# A nanobody against the helical face of an HPt domain

An aspartate stands out from a helix on an HPt domain-containing protein from Robiginitomaculum sp., a negative charge among alanines, leucines and isoleucines. Here a nanobody aimed at that surface is mutated step by step. All structures and binding effects below are predicted by a model, and none is an experimental finding.

The target, possibly one domain of a larger protein: MFEDDDFELPDDLAAMADAAGAALAGMGEEFAAGAEGDAGALKGHLEKAAQSVDDEGFQQNMARAFGIAHDLKGQGSTFGYNLVTEIAGHLCTLTRPQNNPGRETLPQIQVCAQALLDVLAGRIDGDGGTIGVRLRETLGIG

The starting nanobody: EVQLVESGGGVVQPGGSLRLSCVASRITFQMLIMAWYRQTPGNQRDWLATIFYSGGAYYADSVKGRFTVSRDNAKNTVYLQMNSLRPEDTALYYCRDEISDYWGQGTLVTVSS

This is the structural model for those sequences.
Amino acid sequence: MFEDDDFELPDDLAAMADAAGAALAGMGEEFAAGAEGDAGALKGHLEKAAQSVDDEGFQQNMARAFGIAHDLKGQGSTFGYNLVTEIAGHLCTLTRPQNNPGRETLPQIQVCAQALLDVLAGRIDGDGGTIGVRLRETLGIG
Amino acid sequence: EVQLVESGGGVVQPGGSLRLSCVASRITFQMLIMAWYRQTPGNQRDWLATIFYSGGAYYADSVKGRFTVSRDNAKNTVYLQMNSLRPEDTALYYCRDEISDYWGQGTLVTVSS
């Protein structure tokens, strides 16, 4: 009595599913590692904006921070980091150049940028669970 | 495997201050995301503050401005500085590792009026 077809077919499908799962997990980690660096660069631009003595330097660094936030907003949910998309989206609103954000908004923006780095460094994927709830409340995300 | 030990609780007058400590038992444990909670009799544990290894600290509205969470990574310790204490702050205070869901035993804070 032979059952080779049934046994081999389930084993092949399981192996393919395992390989796909491993590839997806690797893509998520690769995203998170790169995005952590981007969040650090975003913070760096905000620090330079805070230190700038002229409006041109301030606005240039704020625009750079916006660009990074915009990219992370666009990528986060695709790679399983919905909370990153939410925080980055909030940062986009706060830093959008057409809103001409002033220096008085910088402390709020810096808190959000720190939260973005914290989530990525901590690998808080998805909607972040309990941590996500606490961050949304603290940051005023809706 | 990891044990979290809170200390620093005690009795204090309203308006007073206390500093709580939470020490992790394993020196190699990085305490990536640590939080403070408190519990009053008959109630669920309330979140107070969270601190990330990467530096961010976040607070519940009820304690914002009065409580400060901090960390000393060399000592594997997280702190909760509590100022302007009020009778409603009387509770058992816990630290928690948010990643592994380890809890400490708690340290009692009593604010007597």

Residues are numbered sequentially along each chain, with no antibody numbering scheme. The aspartate is the target's D118, and the site runs along helical stretches from V111 to A121 and T130 to L139, with I124 in a loop between them. Every mutation is in the nanobody, and each variant is made from and compared with the working design, the best one so far.

## CDR2 across the target's helices

Problem: The nanobody's F52, in CDR2, packs against target D118 and I131, while Y59 only grazes target T138. What does F52W/Y59V do?

Solution: The variant is far less likely to bind, by the model, which cannot place it on the target with confidence. Tryptophan may be too large for the space phenylalanine fills, though Y59V could contribute.

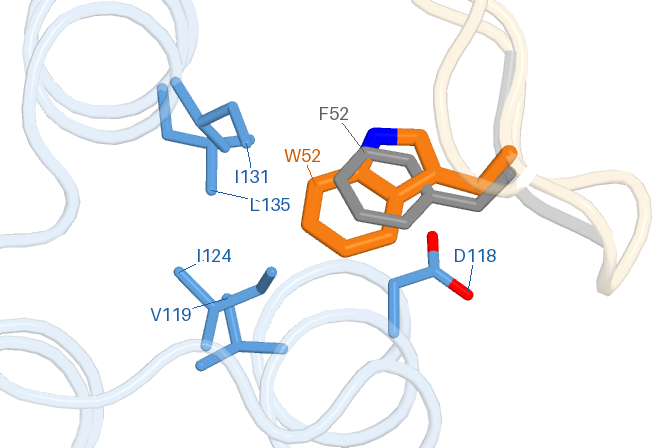
F52W near target D118, I124, I131 and L135, with the old side chain in gray, the new one in orange and target residues in blue. Here and below, any dashes link polar atoms that lie close in one sampled model; some don't hold up in repeat predictions, and the text doesn't count them.

Problem: Y58, also in CDR2, lies against target A115, D118, L135 and T138, and hydrogen bonds to D118 and the A115 backbone. How does F52L/Y58N fare?

Solution: It is a much poorer predicted binder, with no dependable pose. Both aromatic rings are gone, and asparagine is probably too short to cover the surface that tyrosine spans.

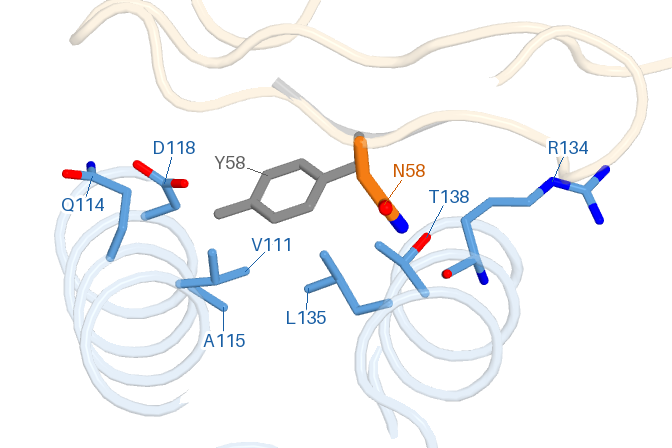
Y58N, overlaid on the earlier design's pose, near target A115, D118, L135 and T138.

Problem: The backbone of the nanobody's G56 hydrogen bonds to target D118, which F52 also touches. What follows from F52S/G56Y?

Solution: The pair is predicted to be severely damaging, and the binding mode becomes uncertain. Serine may leave a hollow at 52, and tyrosine may crowd a place where the backbone lies close to the target.

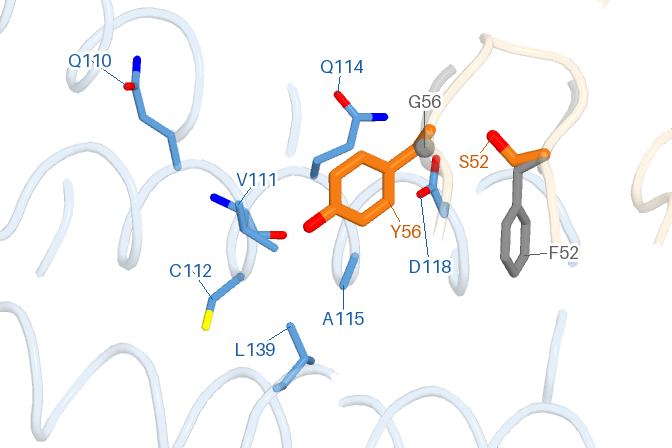
G56Y and F52S, overlaid on the earlier design's pose, with target V111, Q114, A115 and D118.

Problem: R96, in CDR3, just brushes target T130. How does F52V/R96T compare, changing it along with the ring that rests on target D118 and I131?

Solution: It is far inferior by the score and has no reliable placement. Valine is hydrophobic but short, so lost packing is a plausible cause.

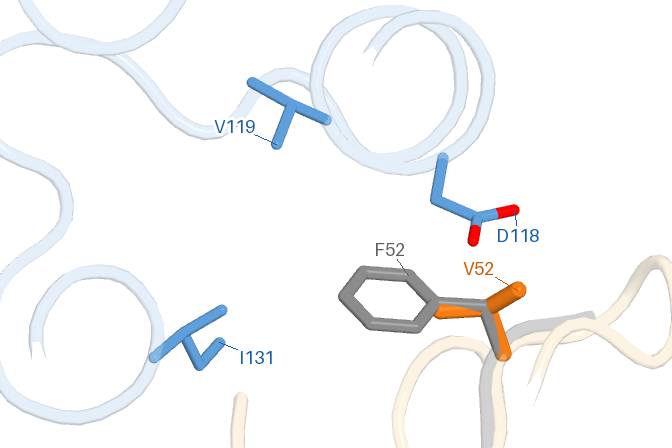
F52V, overlaid on the earlier design's pose, near target D118, V119 and I131.

Problem: I99, in CDR3, makes a glancing contact with target I124. What happens with F52H/I99E, which also swaps the ring against target I131 for another?

Solution: These mutations are predicted to impair binding greatly, and no convincing complex forms. Each puts a more polar group near a target isoleucine, where shedding water may bring little in return.

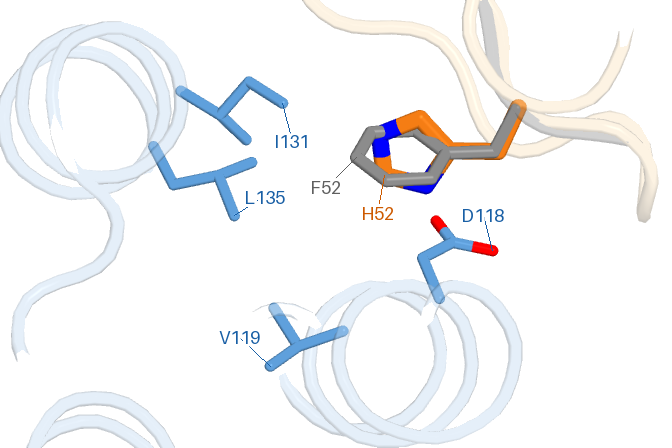
F52H, overlaid on the earlier design's pose, near target D118, I131 and L135.

## The neighborhood of target D118

Problem: S54, in CDR2, hydrogen bonds to target D118 and, through its backbone, to Q114. What does S54Y/Y59W do, with Y59 lightly touching target T138?

Solution: The variant is a poorer predicted binder, and its pose is unresolved. Tyrosine keeps a hydroxyl but holds it much farther from the backbone, probably out of position for D118.

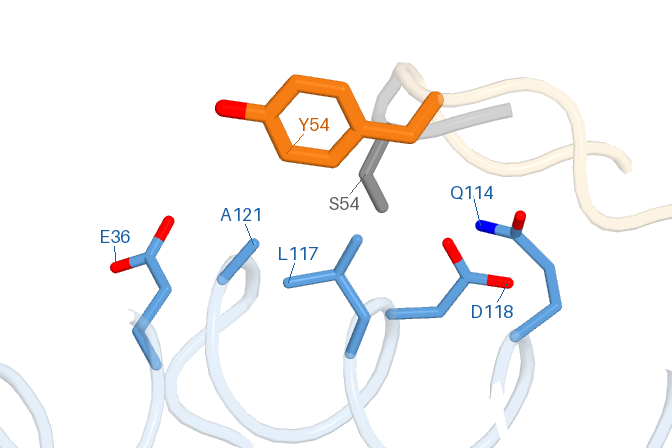
S54Y near target Q114, L117, D118 and A121.

Problem: F52 packs on target D118, and the G56 backbone bonds to it. What is the effect of F52A/G56R, which brings a positive charge near that aspartate?

Solution: By the model, binding is far less likely, and no pose is trustworthy. Any attraction from arginine seems unable to offset its bulk, the missing ring, or both.

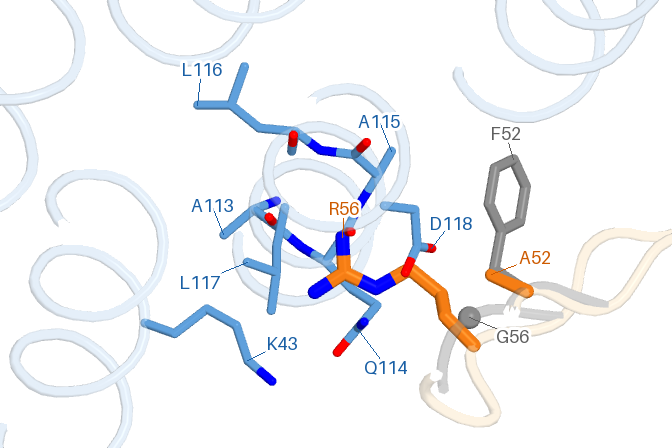
F52A and G56R, overlaid on the earlier design's pose, with target Q114, A115, L117 and D118.

Problem: S54 bonds to target Q114 and D118, while R96 has only a faint contact with T130. How does S54N/R96S come out?

Solution: It is inferior by the score, again without a settled pose. Asparagine can donate hydrogen bonds, but its amide may not fit where a small hydroxyl does. R96S remains a possible cause too.

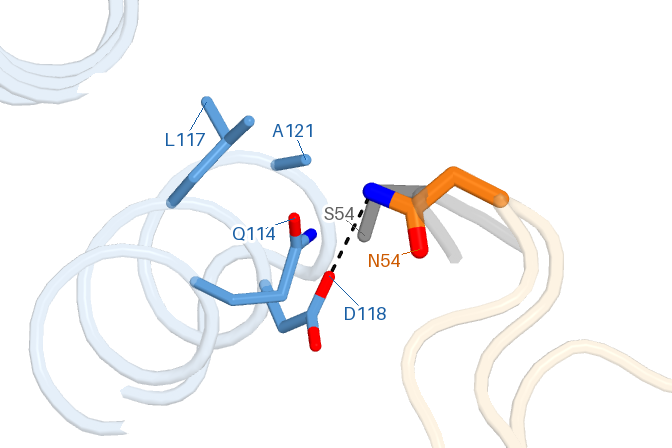
S54N beside target Q114, L117, D118 and A121.

Problem: What about F52K/G56N, which puts a positive lysine in place of the ring on target D118 and I131, and an amide on the glycine bonded to D118?

Solution: The model predicts heavy damage and finds no clear way to dock the variant. Lysine is a flexible, charged substitute for a flat hydrophobic ring. Every replacement of F52 has come with another mutation, but the shared result points to phenylalanine as important.

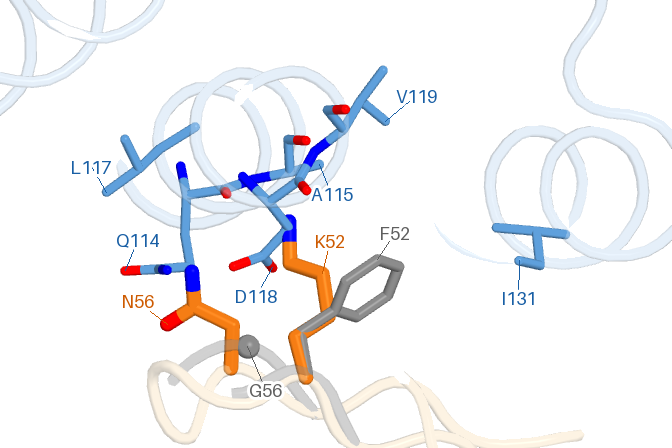
F52K and G56N, overlaid on the earlier design's pose, with target Q114, D118 and I131.

Problem: S54 bonds to target Q114 and D118, whereas D101, in CDR3, has no lasting contact with the target. What does S54T/D101E do?

Solution: This variant is a better predicted binder and becomes the working design. T54 keeps the hydrogen bond to D118 but not the backbone bond to Q114, and E101 stays clear of the target. Elsewhere, the Y59 backbone gains a bond to T138, and G56 loses its bond to D118.

Threonine holds its hydroxyl at the same distance as serine, which may explain why it suits a position where tyrosine and asparagine seem not to. These contacts do not clearly account for the gain, and neither mutation is tested alone.

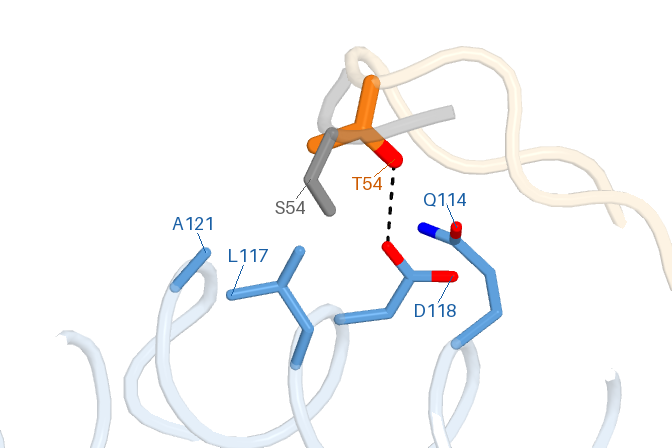
S54T next to target Q114, L117, D118 and A121.

## The rim at target A121 and its neighbors

Problem: Y53, in CDR2, has no stable target contact, and Y59 now bonds to target T138 through its backbone. How does Y53F/Y59S fare?

Solution: The pair is predicted to be advantageous, and both mutations join the working design. F53 packs against target A121 and G122, while S59 only skims T138. Without its hydroxyl, the ring may settle more easily on these small residues, although Y59S could share the credit.

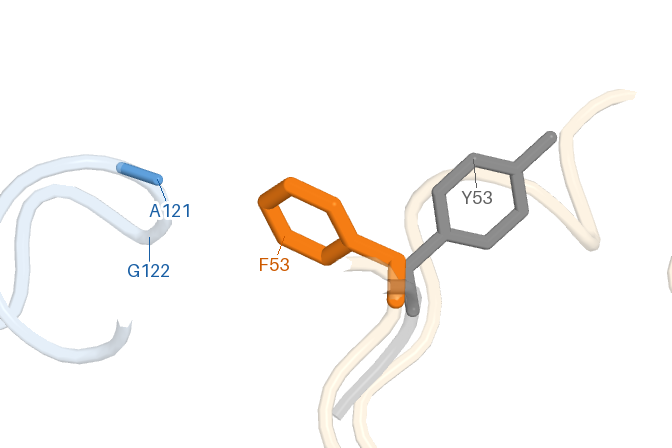
Y53F with target A121 and G122.

Problem: F53 rests on target A121 and G122, and E98, in CDR3, packs on target I131. What comes of F53H/E98R?

Solution: The result is a far poorer predicted binder that the model cannot position reliably. Histidine makes the rim contact more polar, and E98R reverses a charge on the side of the site that holds target R134. Either could be responsible.

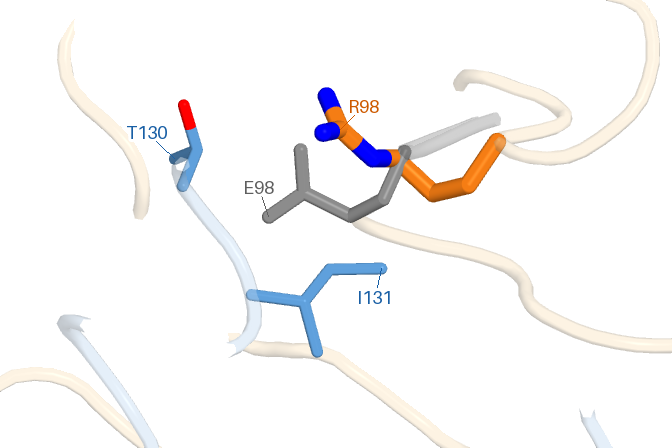
E98R near target T130 and I131.

Problem: T54 hydrogen bonds to target D118, and Y58 bonds to A115 and D118 while stretching across to L135 and T138. What does T54K/Y58A do?

Solution: It is predicted to impair binding severely, leaving the pose in doubt. Both hydroxyls are removed, along with the broad tyrosine ring, and a long lysine is probably a poor stand-in for the compact threonine.

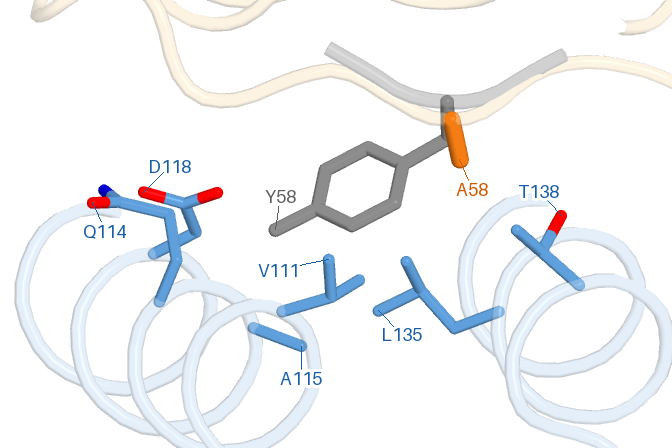
Y58A, overlaid on the earlier design's pose, near target A115, D118, L135 and T138.

Problem: Q30, in CDR1, makes no consistent target contact, while F53 covers target A121 and G122. How does Q30E/F53M compare?

Solution: The pair is predicted to be tolerated, with about the same result, so the working design stays as it is. E30 remains out of contact, and M53 only brushes A121 and G122. Close packing at this rim appears to be optional.

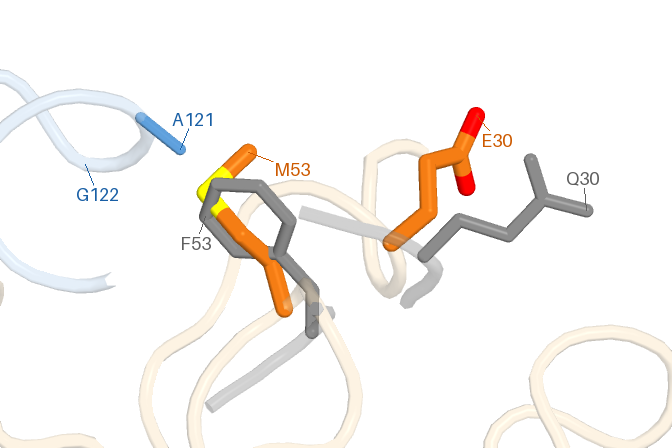
F53M and Q30E, with target A121 and G122.

## From target Q114 across to R134

Problem: In the working design, G56 lies only lightly against target Q114 and D118. What does G56E do on its own?

Solution: The model rates it far less likely to bind and offers no credible pose. This mutation isolates position 56, showing that a residue with little contact can still matter. Repulsion from D118 may contribute, but lack of room, or a backbone shape that needs glycine, would also fit the variants with tyrosine, arginine and asparagine.

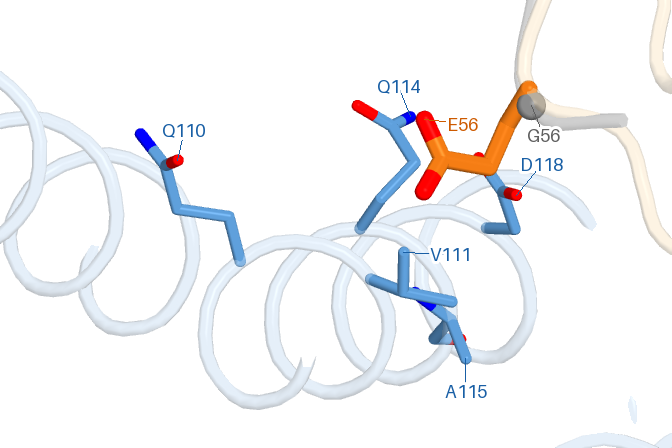
G56E, overlaid on the earlier design's pose, near target V111, Q114, A115 and D118.

Problem: Y58 bonds to target A115 and D118 and packs on them and on L135 and T138, while I99 grazes target I124 and I131. What is the outcome of Y58L/I99L?

Solution: The variant is far inferior by the score. L58 packs on target R134, L135 and T138 but loses the contacts with A115 and D118, and L99 no longer holds any contact. F52 also comes off target L135, and F53 off G122. Hydrophobic packing alone seems insufficient at 58, where tyrosine bridges both helices.

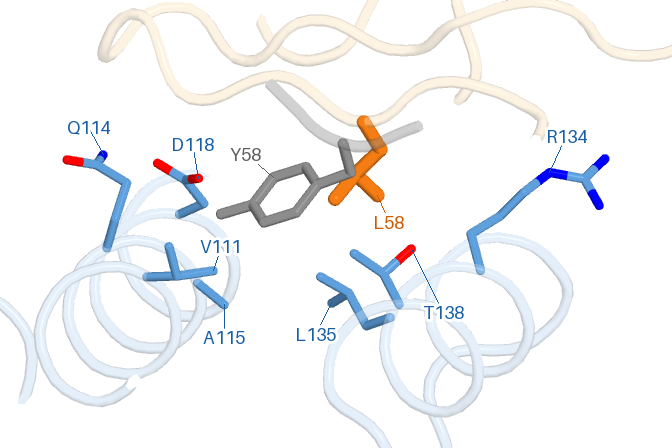
Y58L among target A115, D118, R134, L135 and T138.

Problem: With F53 on target A121 and G122, and G56 just touching Q114 and D118, what does F53R/G56T do?

Solution: It is predicted to be highly damaging, with no well-defined complex. A side chain at 56 is the likely culprit given G56E, though a charged arginine on the nonpolar rim may add to the cost.

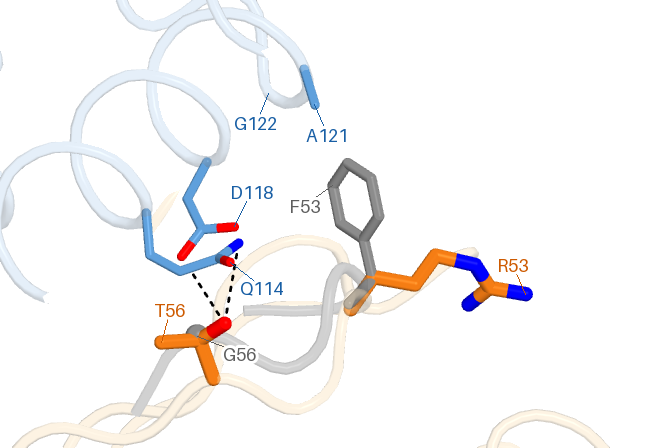
G56T and F53R with target Q114, D118, A121 and G122.

Problem: T50, in CDR2, makes only slight contact with target R134. What does T50Y do?

Solution: It is predicted to improve binding and is carried into the working design. Y50 packs against target I131 and R134 and hydrogen bonds to R134. Its neighbors adjust: F52 gains target I124, and the T54 backbone regains its bond to Q114. F52 and E98 give up I131, and F53 leaves G122.

Here the gain belongs to a single mutation. Tyrosine probably fills space that threonine cannot reach, offering a ring to the isoleucine and a hydroxyl to the arginine.

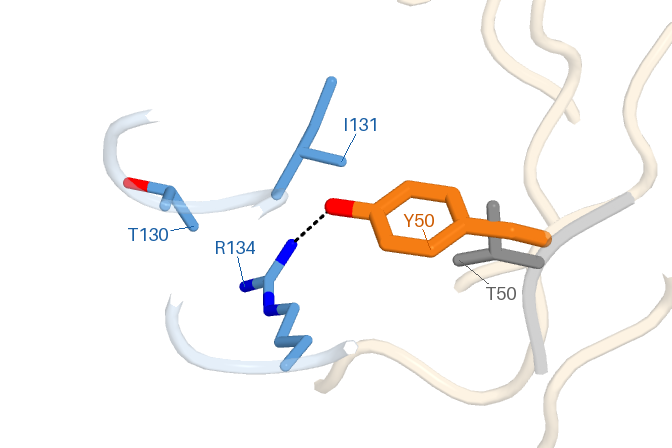
T50Y with target T130, I131 and R134.

## What this target wants

The best design overall carries T50Y/Y53F/S54T/Y59S/D101E. It is a far better predicted binder than the starting nanobody, and the model is confident in its interface.

Its sequence: EVQLVESGGGVVQPGGSLRLSCVASRITFQMLIMAWYRQTPGNQRDWLAYIFFTGGAYSADSVKGRFTVSRDNAKNTVYLQMNSLRPEDTALYYCRDEISEYWGQGTLVTVSS

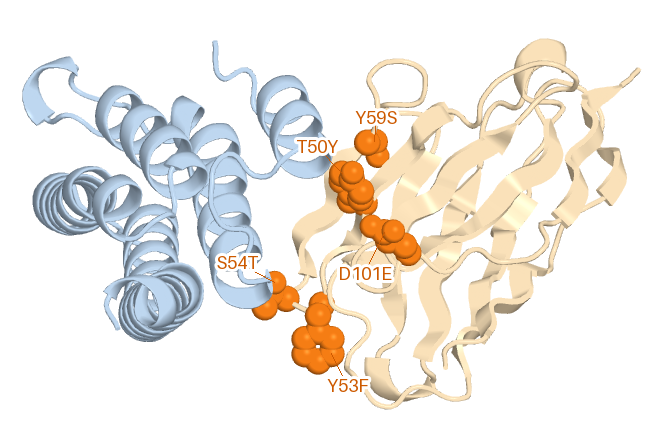
The whole final complex, with the target in pale blue, the nanobody in pale orange and side chains that differ from the start as orange spheres.

The predictions favor an aromatic CDR2 gathered around target D118. They favor phenylalanine at nanobody position 52, against target D118, I124 and L135, and tyrosine at 58, bonding to D118 and the A115 backbone while reaching L135 and T138. Position 54 does best with a small hydroxyl side chain for D118, its backbone meeting Q114.

Across the site, target I131 and R134 are served by tyrosine at 50. The framework helps, with Y37 hydrogen bonding to R134 and W47 packing against it, while I33 of CDR1 covers target I124. Position 53 looks more forgiving, accepting phenylalanine or methionine.

The predictions argue against replacing G56 or F52, against removing the tyrosine at 58, and against larger residues than threonine at 54. Most of that evidence comes from paired mutations, with only G56E tested alone. None of the variants that put a positive charge near D118 is favored, and the best modelled interface meets that aspartate with close-fitting rings and well-placed hydroxyls.